Mutants of a minibinder against an Immunity protein 35 domain-containing protein

The surface that the binder covered on its target, an Immunity protein 35 domain-containing protein, consisted mostly of loops, with aromatic rings set among prolines and small polar residues. The binder was a helical protein of 93 residues. All structures were computer models, and effects on binding were predicted from them, not measured.

Target sequence: MVSKDEAVVSAAEFLKKVAHPDRAESVVMLPETAIEFTYGWTVCFDFKEHIETGDFTQAPFSAVIVVPHDRSAAHFAPTFPPTEEYMALQASGNWPPRKAPPRSPCPSIPPESTRCT

Starting binder sequence: QLHYYKRYREFFLWILRMYKAEGDEESLRLYEKLKDLLNNAKSDEEDVEVFFRFLVKNMSAEKFYDKAYEFLEENDALGDFNVIEDMYLKYSQ

A model of the two together, with the target as the first chain:
Amino acid sequence: MVSKDEAVVSAAEFLKKVAHPDRAESVVMLPETAIEFTYGWTVCFDFKEHIETGDFTQAPFSAVIVVPHDRSAAHFAPTFPPTEEYMALQASGNWPPRKAPPRSPCPSIPPESTRCT
Amino acid sequence: QLHYYKRYREFFLWILRMYKAEGDEESLRLYEKLKDLLNNAKSDEEDVEVFFRFLVKNMSAEKFYDKAYEFLEENDALGDFNVIEDMYLKYSQ
Repeated sequence: MVSKDEAVVSAAEFLKKVAHPDRAESVVMLPETAIEFTYGWTVCFDFKEHIETGDFTQAPFSAVIVVPHDRSAAHFAPTFPPTEEYMALQASGNWPPRKAPPRSPCPSIPPESTRCT
Repeated sequence: QLHYYKRYREFFLWILRMYKAEGDEESLRLYEKLKDLLNNAKSDEEDVEVFFRFLVKNMSAEKFYDKAYEFLEENDALGDFNVIEDMYLKYSQ
């Protein structure tokens, strides 16, 4: 099991050594954002430049770091699905989900409501 | 309590990067306008509202659908297409 403090340190190491080595000095961990799940922790970070200026263009693209309890590699939470769902899928051994048959997710511009799901 | 805010936020940044990379005078004007709107929003909910109102006002539906698809495909997030489309339609008129 990984403690909150260990999770913050592991996330910082991932960010500074792997994800953003050229911006390591700009990384600010936000330990107050840490949330524990069965699978592990999520913890957020930001860049000093965004914190200091409030300029949205200085914010990190992906800001949520997953630190698994099994001590596998820290990584960014995926864009899809929502983070809570991702953590649940990992904990139940259902990540990645089985592939659905190809759908036509390409938007059409129809006059009537047809939606992809 | 926006369960989907993470993906909206990533889309905001992706669109800003797109305008900056296009680099022509109109794209840079849209970049600065969108940046100012997002920087001035006072909440995550307001961020989402100002963003989608901006897209509805400044993009054709065809361009929106093409760019939303491109963003979601690039980020392996096509499962979110309906969420992004629903927000666009909410602010479309």

The starting sequence served as the first working design, and each mutant was made from, and compared with, the working design of the moment.

The first mutant combined Lys6Ser and Tyr31Ile. Lys6, in binder helix 1, had rested against target Val64 and Ala77 and hydrogen-bonded to the backbone of Ala77 and Pro78, while Tyr31, in helix 2, had touched target Thr57. The modelled interaction became far weaker. No reliable binding arrangement emerged; serine was probably too short to reach the backbone, although either mutation could have been responsible.

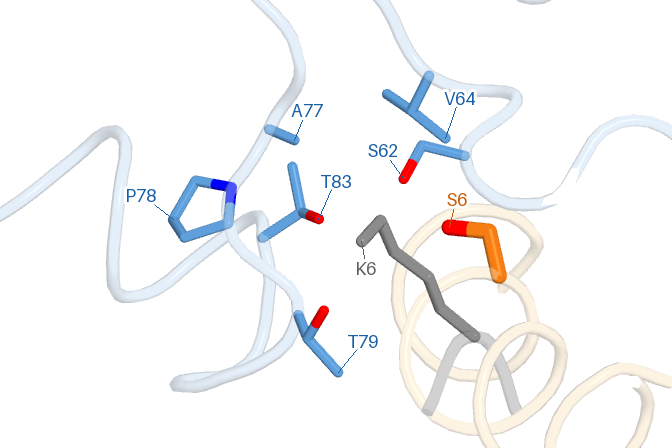
Lys6Ser near target Val64, Ala77 and Pro78, with the old side chain gray, the new one orange and target residues blue. The close-ups each come from a single predicted structure, whose polar contacts are dashed; the text goes by what most predictions agree on, which may be fewer bonds.

Tyr31Ile was next paired with Tyr4Ile, replacing both the tyrosine at target Thr57 and a loop tyrosine that lay against target Pro82. Predicted binding fell sharply, and the binder could not be placed with confidence. Aromatic rings stack well on proline, which branched isoleucine may have imitated poorly, but the shared Tyr31Ile was equally suspect.

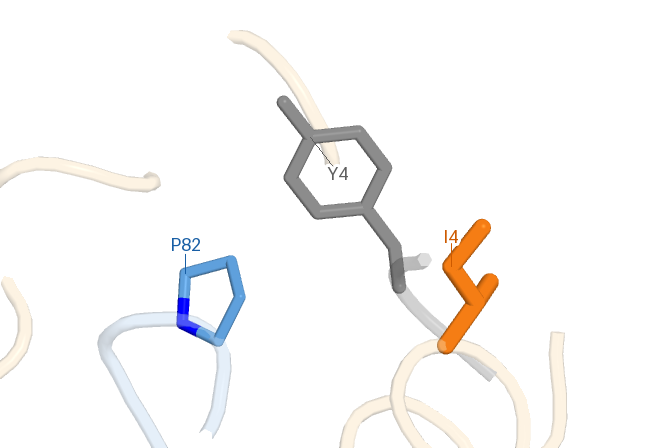
Tyr4Ile beside target Pro82.

Phe12Ser and Asp80Gly changed a helix 1 residue touching target Phe56 and a helix 5 residue touching target Phe80. The pair was predicted to boost binding and became the working design. In a shifted pose, Ser12 still met Phe56, Gly80 only grazed Phe80, and binder Phe71 reached target Thr79, although binder Arg9 lost its hydrogen bonds to the target backbone. Removing a carboxylate from beside an aromatic ring may have helped, but neither mutation was tested alone.

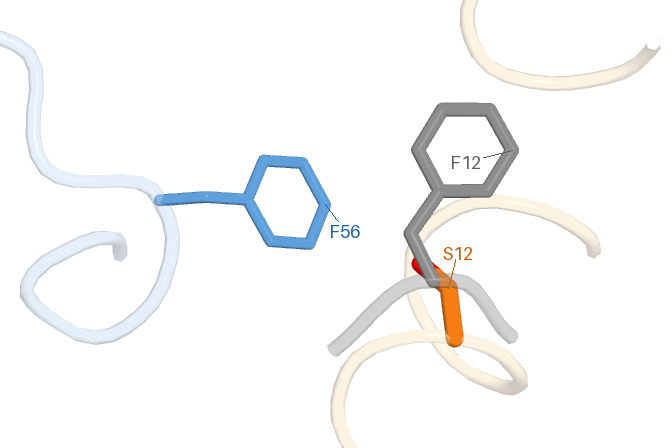
Phe12Ser beside target Phe56.

Leu13Ala shortened a helix 1 side chain that spanned target Phe56 and Phe61, and Lys35Glu reversed a helix 2 charge at target Thr57. Together they greatly weakened the modelled interaction, leaving no dependable pose. Alanine plausibly left a gap between the rings, and glutamate may have been repelled by nearby target Asp55.

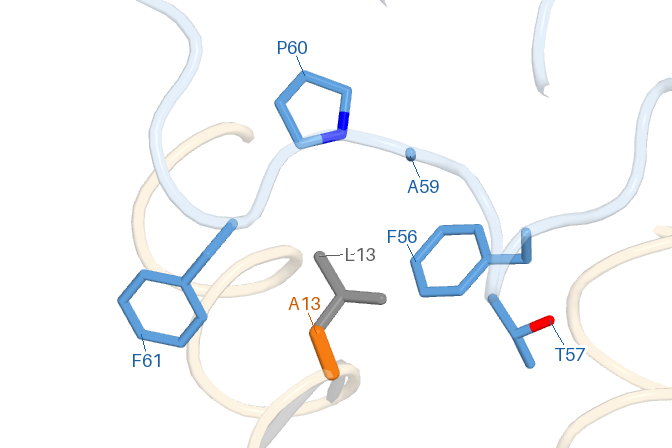
Leu13Ala near target Phe56 and Phe61, with the mutant laid onto the earlier design's pose.

Gly79Gln added a side chain where helix 5 had brushed target Phe80. Predicted binding was essentially unchanged, and glycine was retained. The glutamine found no lasting partner, and contacts gained as the pose shifted, including binder Val83 with target Phe80, apparently brought no net benefit.

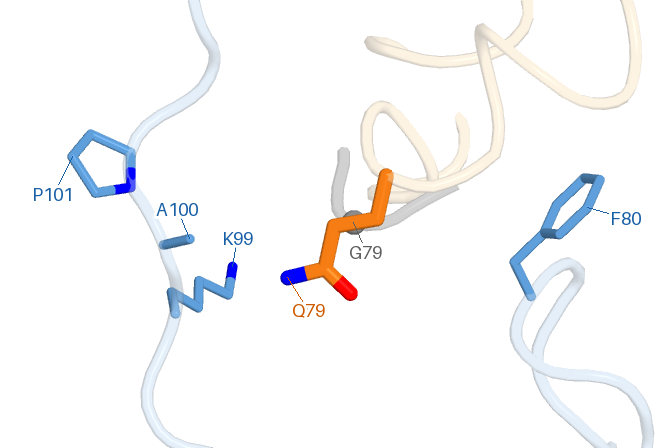
Gly79Gln near target Phe80 and Pro101.

Lys35His altered the contact with target Thr57, accompanied by Leu78Arg at a helix 5 position with no consistent target contact. This mutant was predicted to diminish binding severely. Without a trustworthy pose the cause remained uncertain: histidine lacks the reach and dependable charge of lysine, and arginine might have disturbed the binder's own packing.

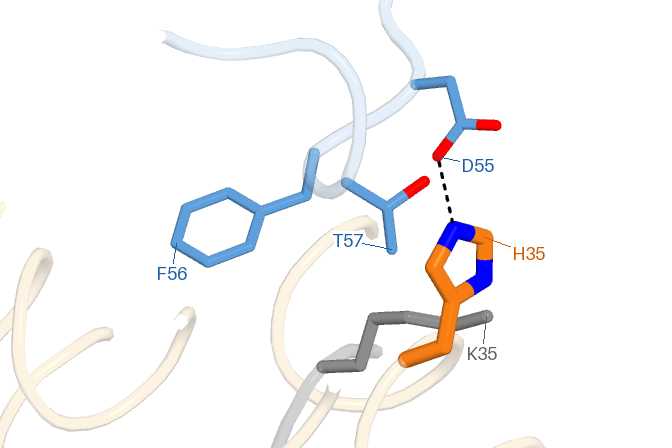
Lys35His near target Asp55, Phe56 and Thr57.

Leu78Phe changed the same noncontacting leucine by itself. The modelled interaction grew weaker. The new ring reached target Arg103, but the binder moved and its Ser12 parted from target Phe56, suggesting that the added contact came at the expense of fit elsewhere.

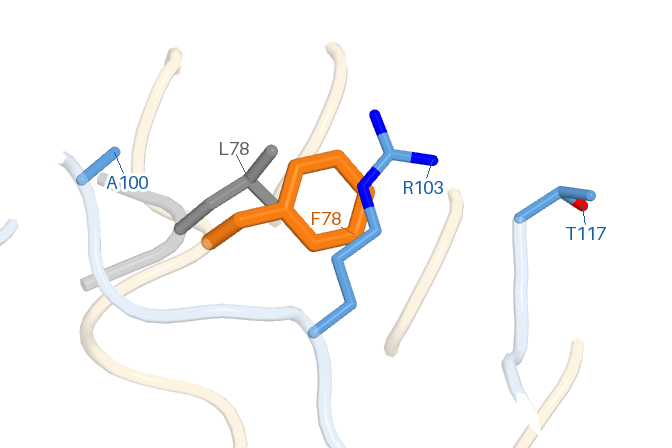
Leu78Phe near target Ala100, Arg103 and Thr117.

Arg9Lys exchanged one positive side chain for another where helix 1 lay against target Phe56. It made little difference to predicted binding, so arginine stayed. Lysine only skimmed the ring in a shifted pose, which implied that close packing here contributed little in this design.

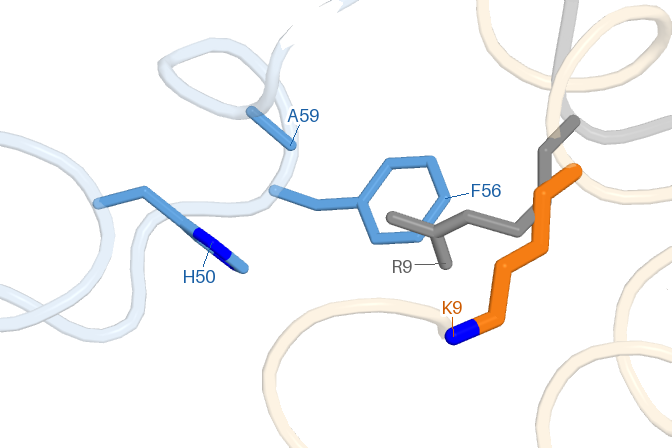
Arg9Lys near target His50, Phe56 and Ala59.

In helix 5, Ala77Phe was combined with Glu85Asp. The alanine had sat against target Thr79, whereas the glutamate had no regular partner on the target. A large loss of binding was predicted, with no credible placement of the binder. Crowding at Thr79 was a likely cause, though aspartate also favors helices less than glutamate does.

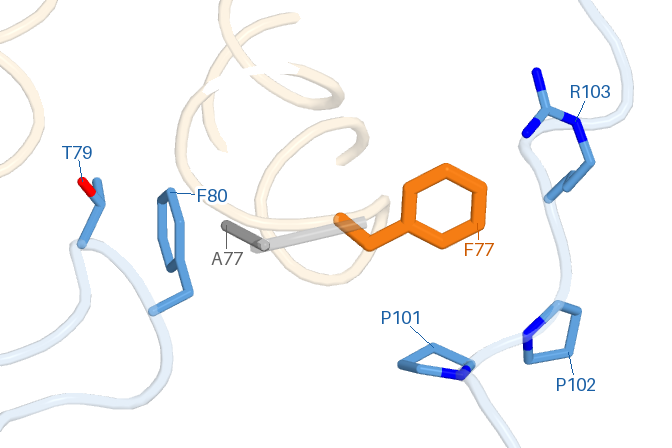
Ala77Phe near target Thr79, Phe80 and Pro101.

Glu10Leu and Leu13Val both lay in helix 1. Glu10 had touched target Phe61 and hydrogen-bonded to Thr79, and Leu13 had bridged target Phe56 and Phe61. The modelled interaction was much weaker and its geometry unresolved. Leucine's side chain cannot form that hydrogen bond, and valine is shorter than leucine and less suited to a helix, so both mutations may have contributed.

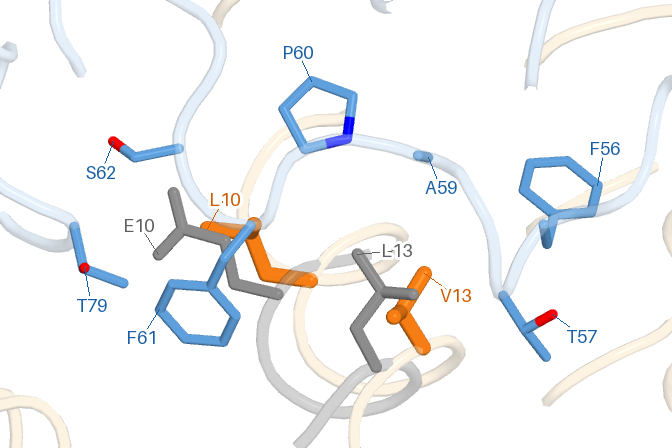
Glu10Leu and Leu13Val near target Phe56, Phe61 and Thr79.

Glu10Asp shortened the acid that bonded to target Thr79, while Lys replaced a helix 5 leucine with no stable target contact in Leu89Lys. Predicted binding declined. As the pose shifted, Asp10 stayed against target Phe61 but left Thr79 to bond with the backbone of Ser62, and Lys89 found no partner. Reach therefore seemed to matter at position 10, although an effect of Lys89 could not be excluded.

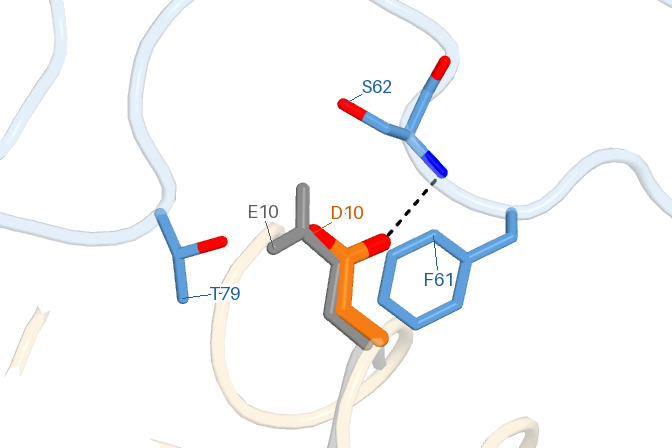
Glu10Asp near target Phe61, Ser62 and Thr79.

Asp47Lys reversed the charge of a helix 3 residue at the fringe of target Phe56. The modelled interaction strengthened, and this mutant became the working design. Lys47 settled against the ring as binder Ser12 drew away. Binder Arg9 regained its hydrogen bonds to the backbone of target Pro60 and Phe61, and binder Asn39 bonded to target Asp55. A long, positive side chain probably suited an aromatic ring with an acidic neighbor better than a short, negative one did.

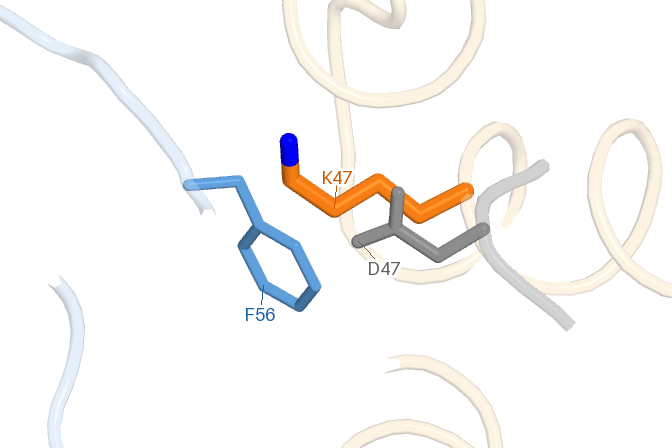
Asp47Lys beside target Phe56.

Trp14Met replaced a helix 1 ring that contacted target Phe61, and Gly79Phe added a ring where the binder had lightly met target Phe80 and Pro101. The combination was predicted to diminish binding greatly. Met14 scarcely reached Phe61, while Phe79 spread across target Phe80, Pro81, Pro97 and Pro101. These gains may have failed to offset the loss of tryptophan, or may have carried a strain of their own.

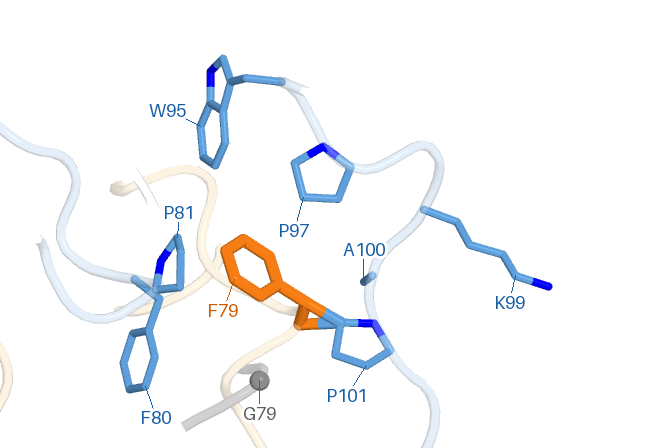
Gly79Phe near target Phe80, Pro81, Pro97 and Pro101.

Leu2Ala trimmed a loop residue lying on target Cys44 and Val64, and Phe71Leu a helix 4 residue lying on target Thr79. The result was a far weaker modelled interaction. Neither replacement kept a steady hold on the target, and binder Asn75 lost target Phe61. Reduced hydrophobic packing, at the interface or within the binder, was the likely reason.

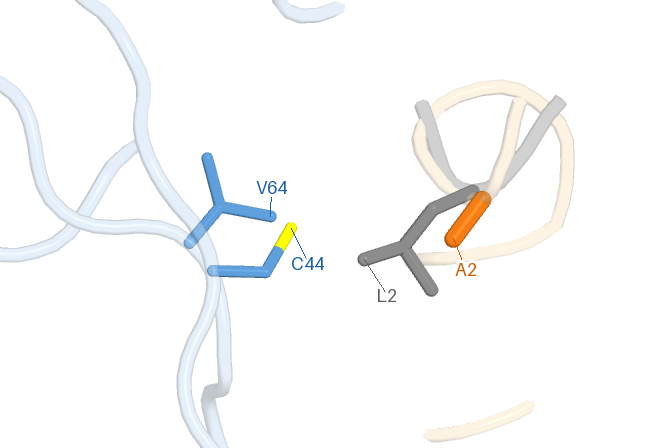
Leu2Ala near target Cys44 and Val64.

Lys6Ala removed the side chain bonded to the backbone of target Ala77 and Pro78, and Asn75Trp enlarged a helix 4 residue touching target Phe61. Predicted binding dropped steeply. Ala6 made no lasting contact, Trp75 met target Phe80, and the displaced binder gained contacts around target Trp95 and Pro97 while losing others at Thr57 and Thr79. Taken with Lys6Ser, this suggested that the lysine was an anchor, though it was never changed alone.

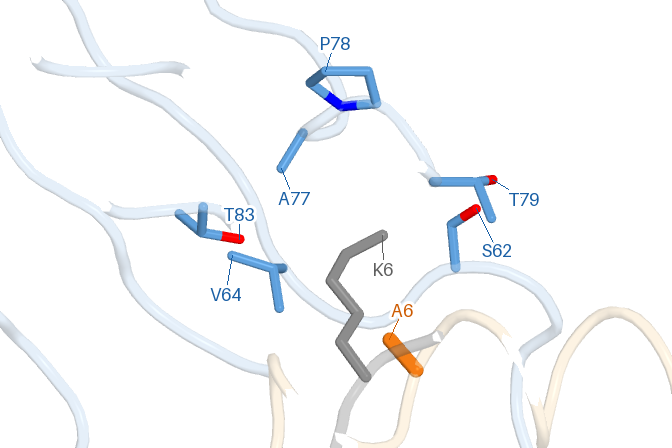
Lys6Ala near target Val64, Ala77 and Pro78.

Arg7Leu and Ser12Met changed helix 1 residues that made only glancing contact, the arginine with target Thr79 and Pro82 and the serine with target Phe56. The modelled interaction became far stronger, and both mutations were kept. Leu7 lay against target Phe80 and Met12 against Phe56. The pose shifted to bring binder His3 and Tyr4 onto target Pro82, while binder Leu2 left target Cys44 and binder Phe71 left target Thr79. Better nonpolar coverage of the target's rings probably explained the gain, but the share of each mutation was unknown.

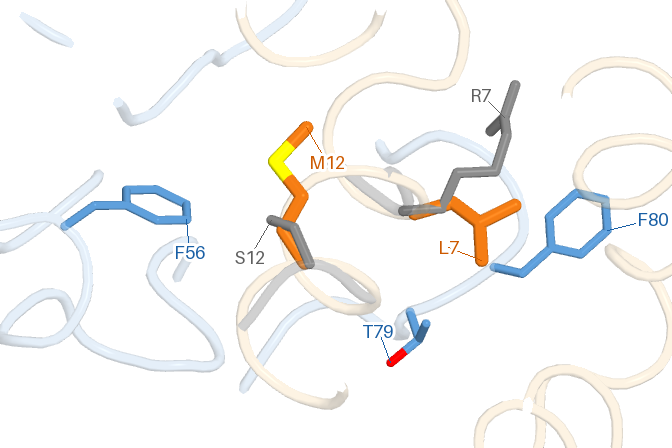
Arg7Leu and Ser12Met near target Phe56, Thr79 and Phe80, with the old binder laid onto the new pose.

This mutant was the best design overall. It differed from the start by Arg7Leu, Phe12Met, Asp47Lys and Asp80Gly, had a confidently modelled interface, and was predicted to bind far more strongly.

Final binder sequence: QLHYYKLYREFMLWILRMYKAEGDEESLRLYEKLKDLLNNAKSDEEKVEVFFRFLVKNMSAEKFYDKAYEFLEENDALGGFNVIEDMYLKYSQ

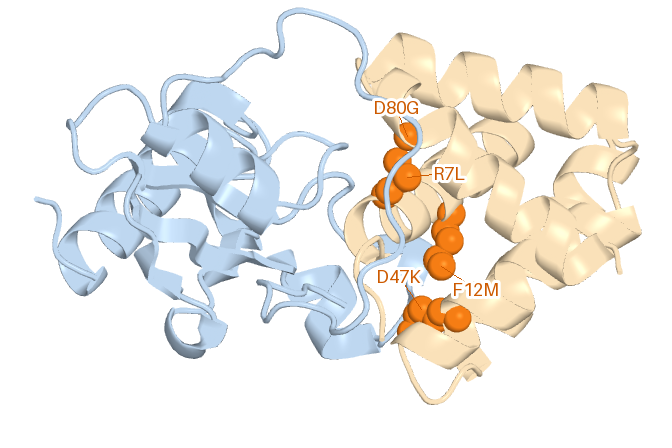
The final complex, with the target pale blue, the binder pale orange and side chains that differ from the start as orange spheres.

The predictions favored a binder that covered target Phe56, Phe61 and Phe80 with sizeable nonpolar side chains from helix 1, here Leu7, Met12, Leu13 and Trp14, supported by lysine rather than aspartate at position 47. They also favored polar side chains with enough reach: binder Lys6 to the backbone of target Ala77 and Pro78, and binder Glu10 to target Thr79. In helix 2, Tyr31 met target Thr57, and Lys35 formed a salt bridge with target Asp55. Binder position 9 accepted either arginine or lysine.

The predictions disfavored shortening binder residues 6, 10 or 13, replacing Tyr31 or Lys35, trimming Leu2 and Phe71 together, and placing aromatic bulk at positions 75 and 77 to 79, even where it added contacts. Apart from Leu78Phe, these cautions rested on paired mutations, so they applied more firmly to the combinations than to any single residue.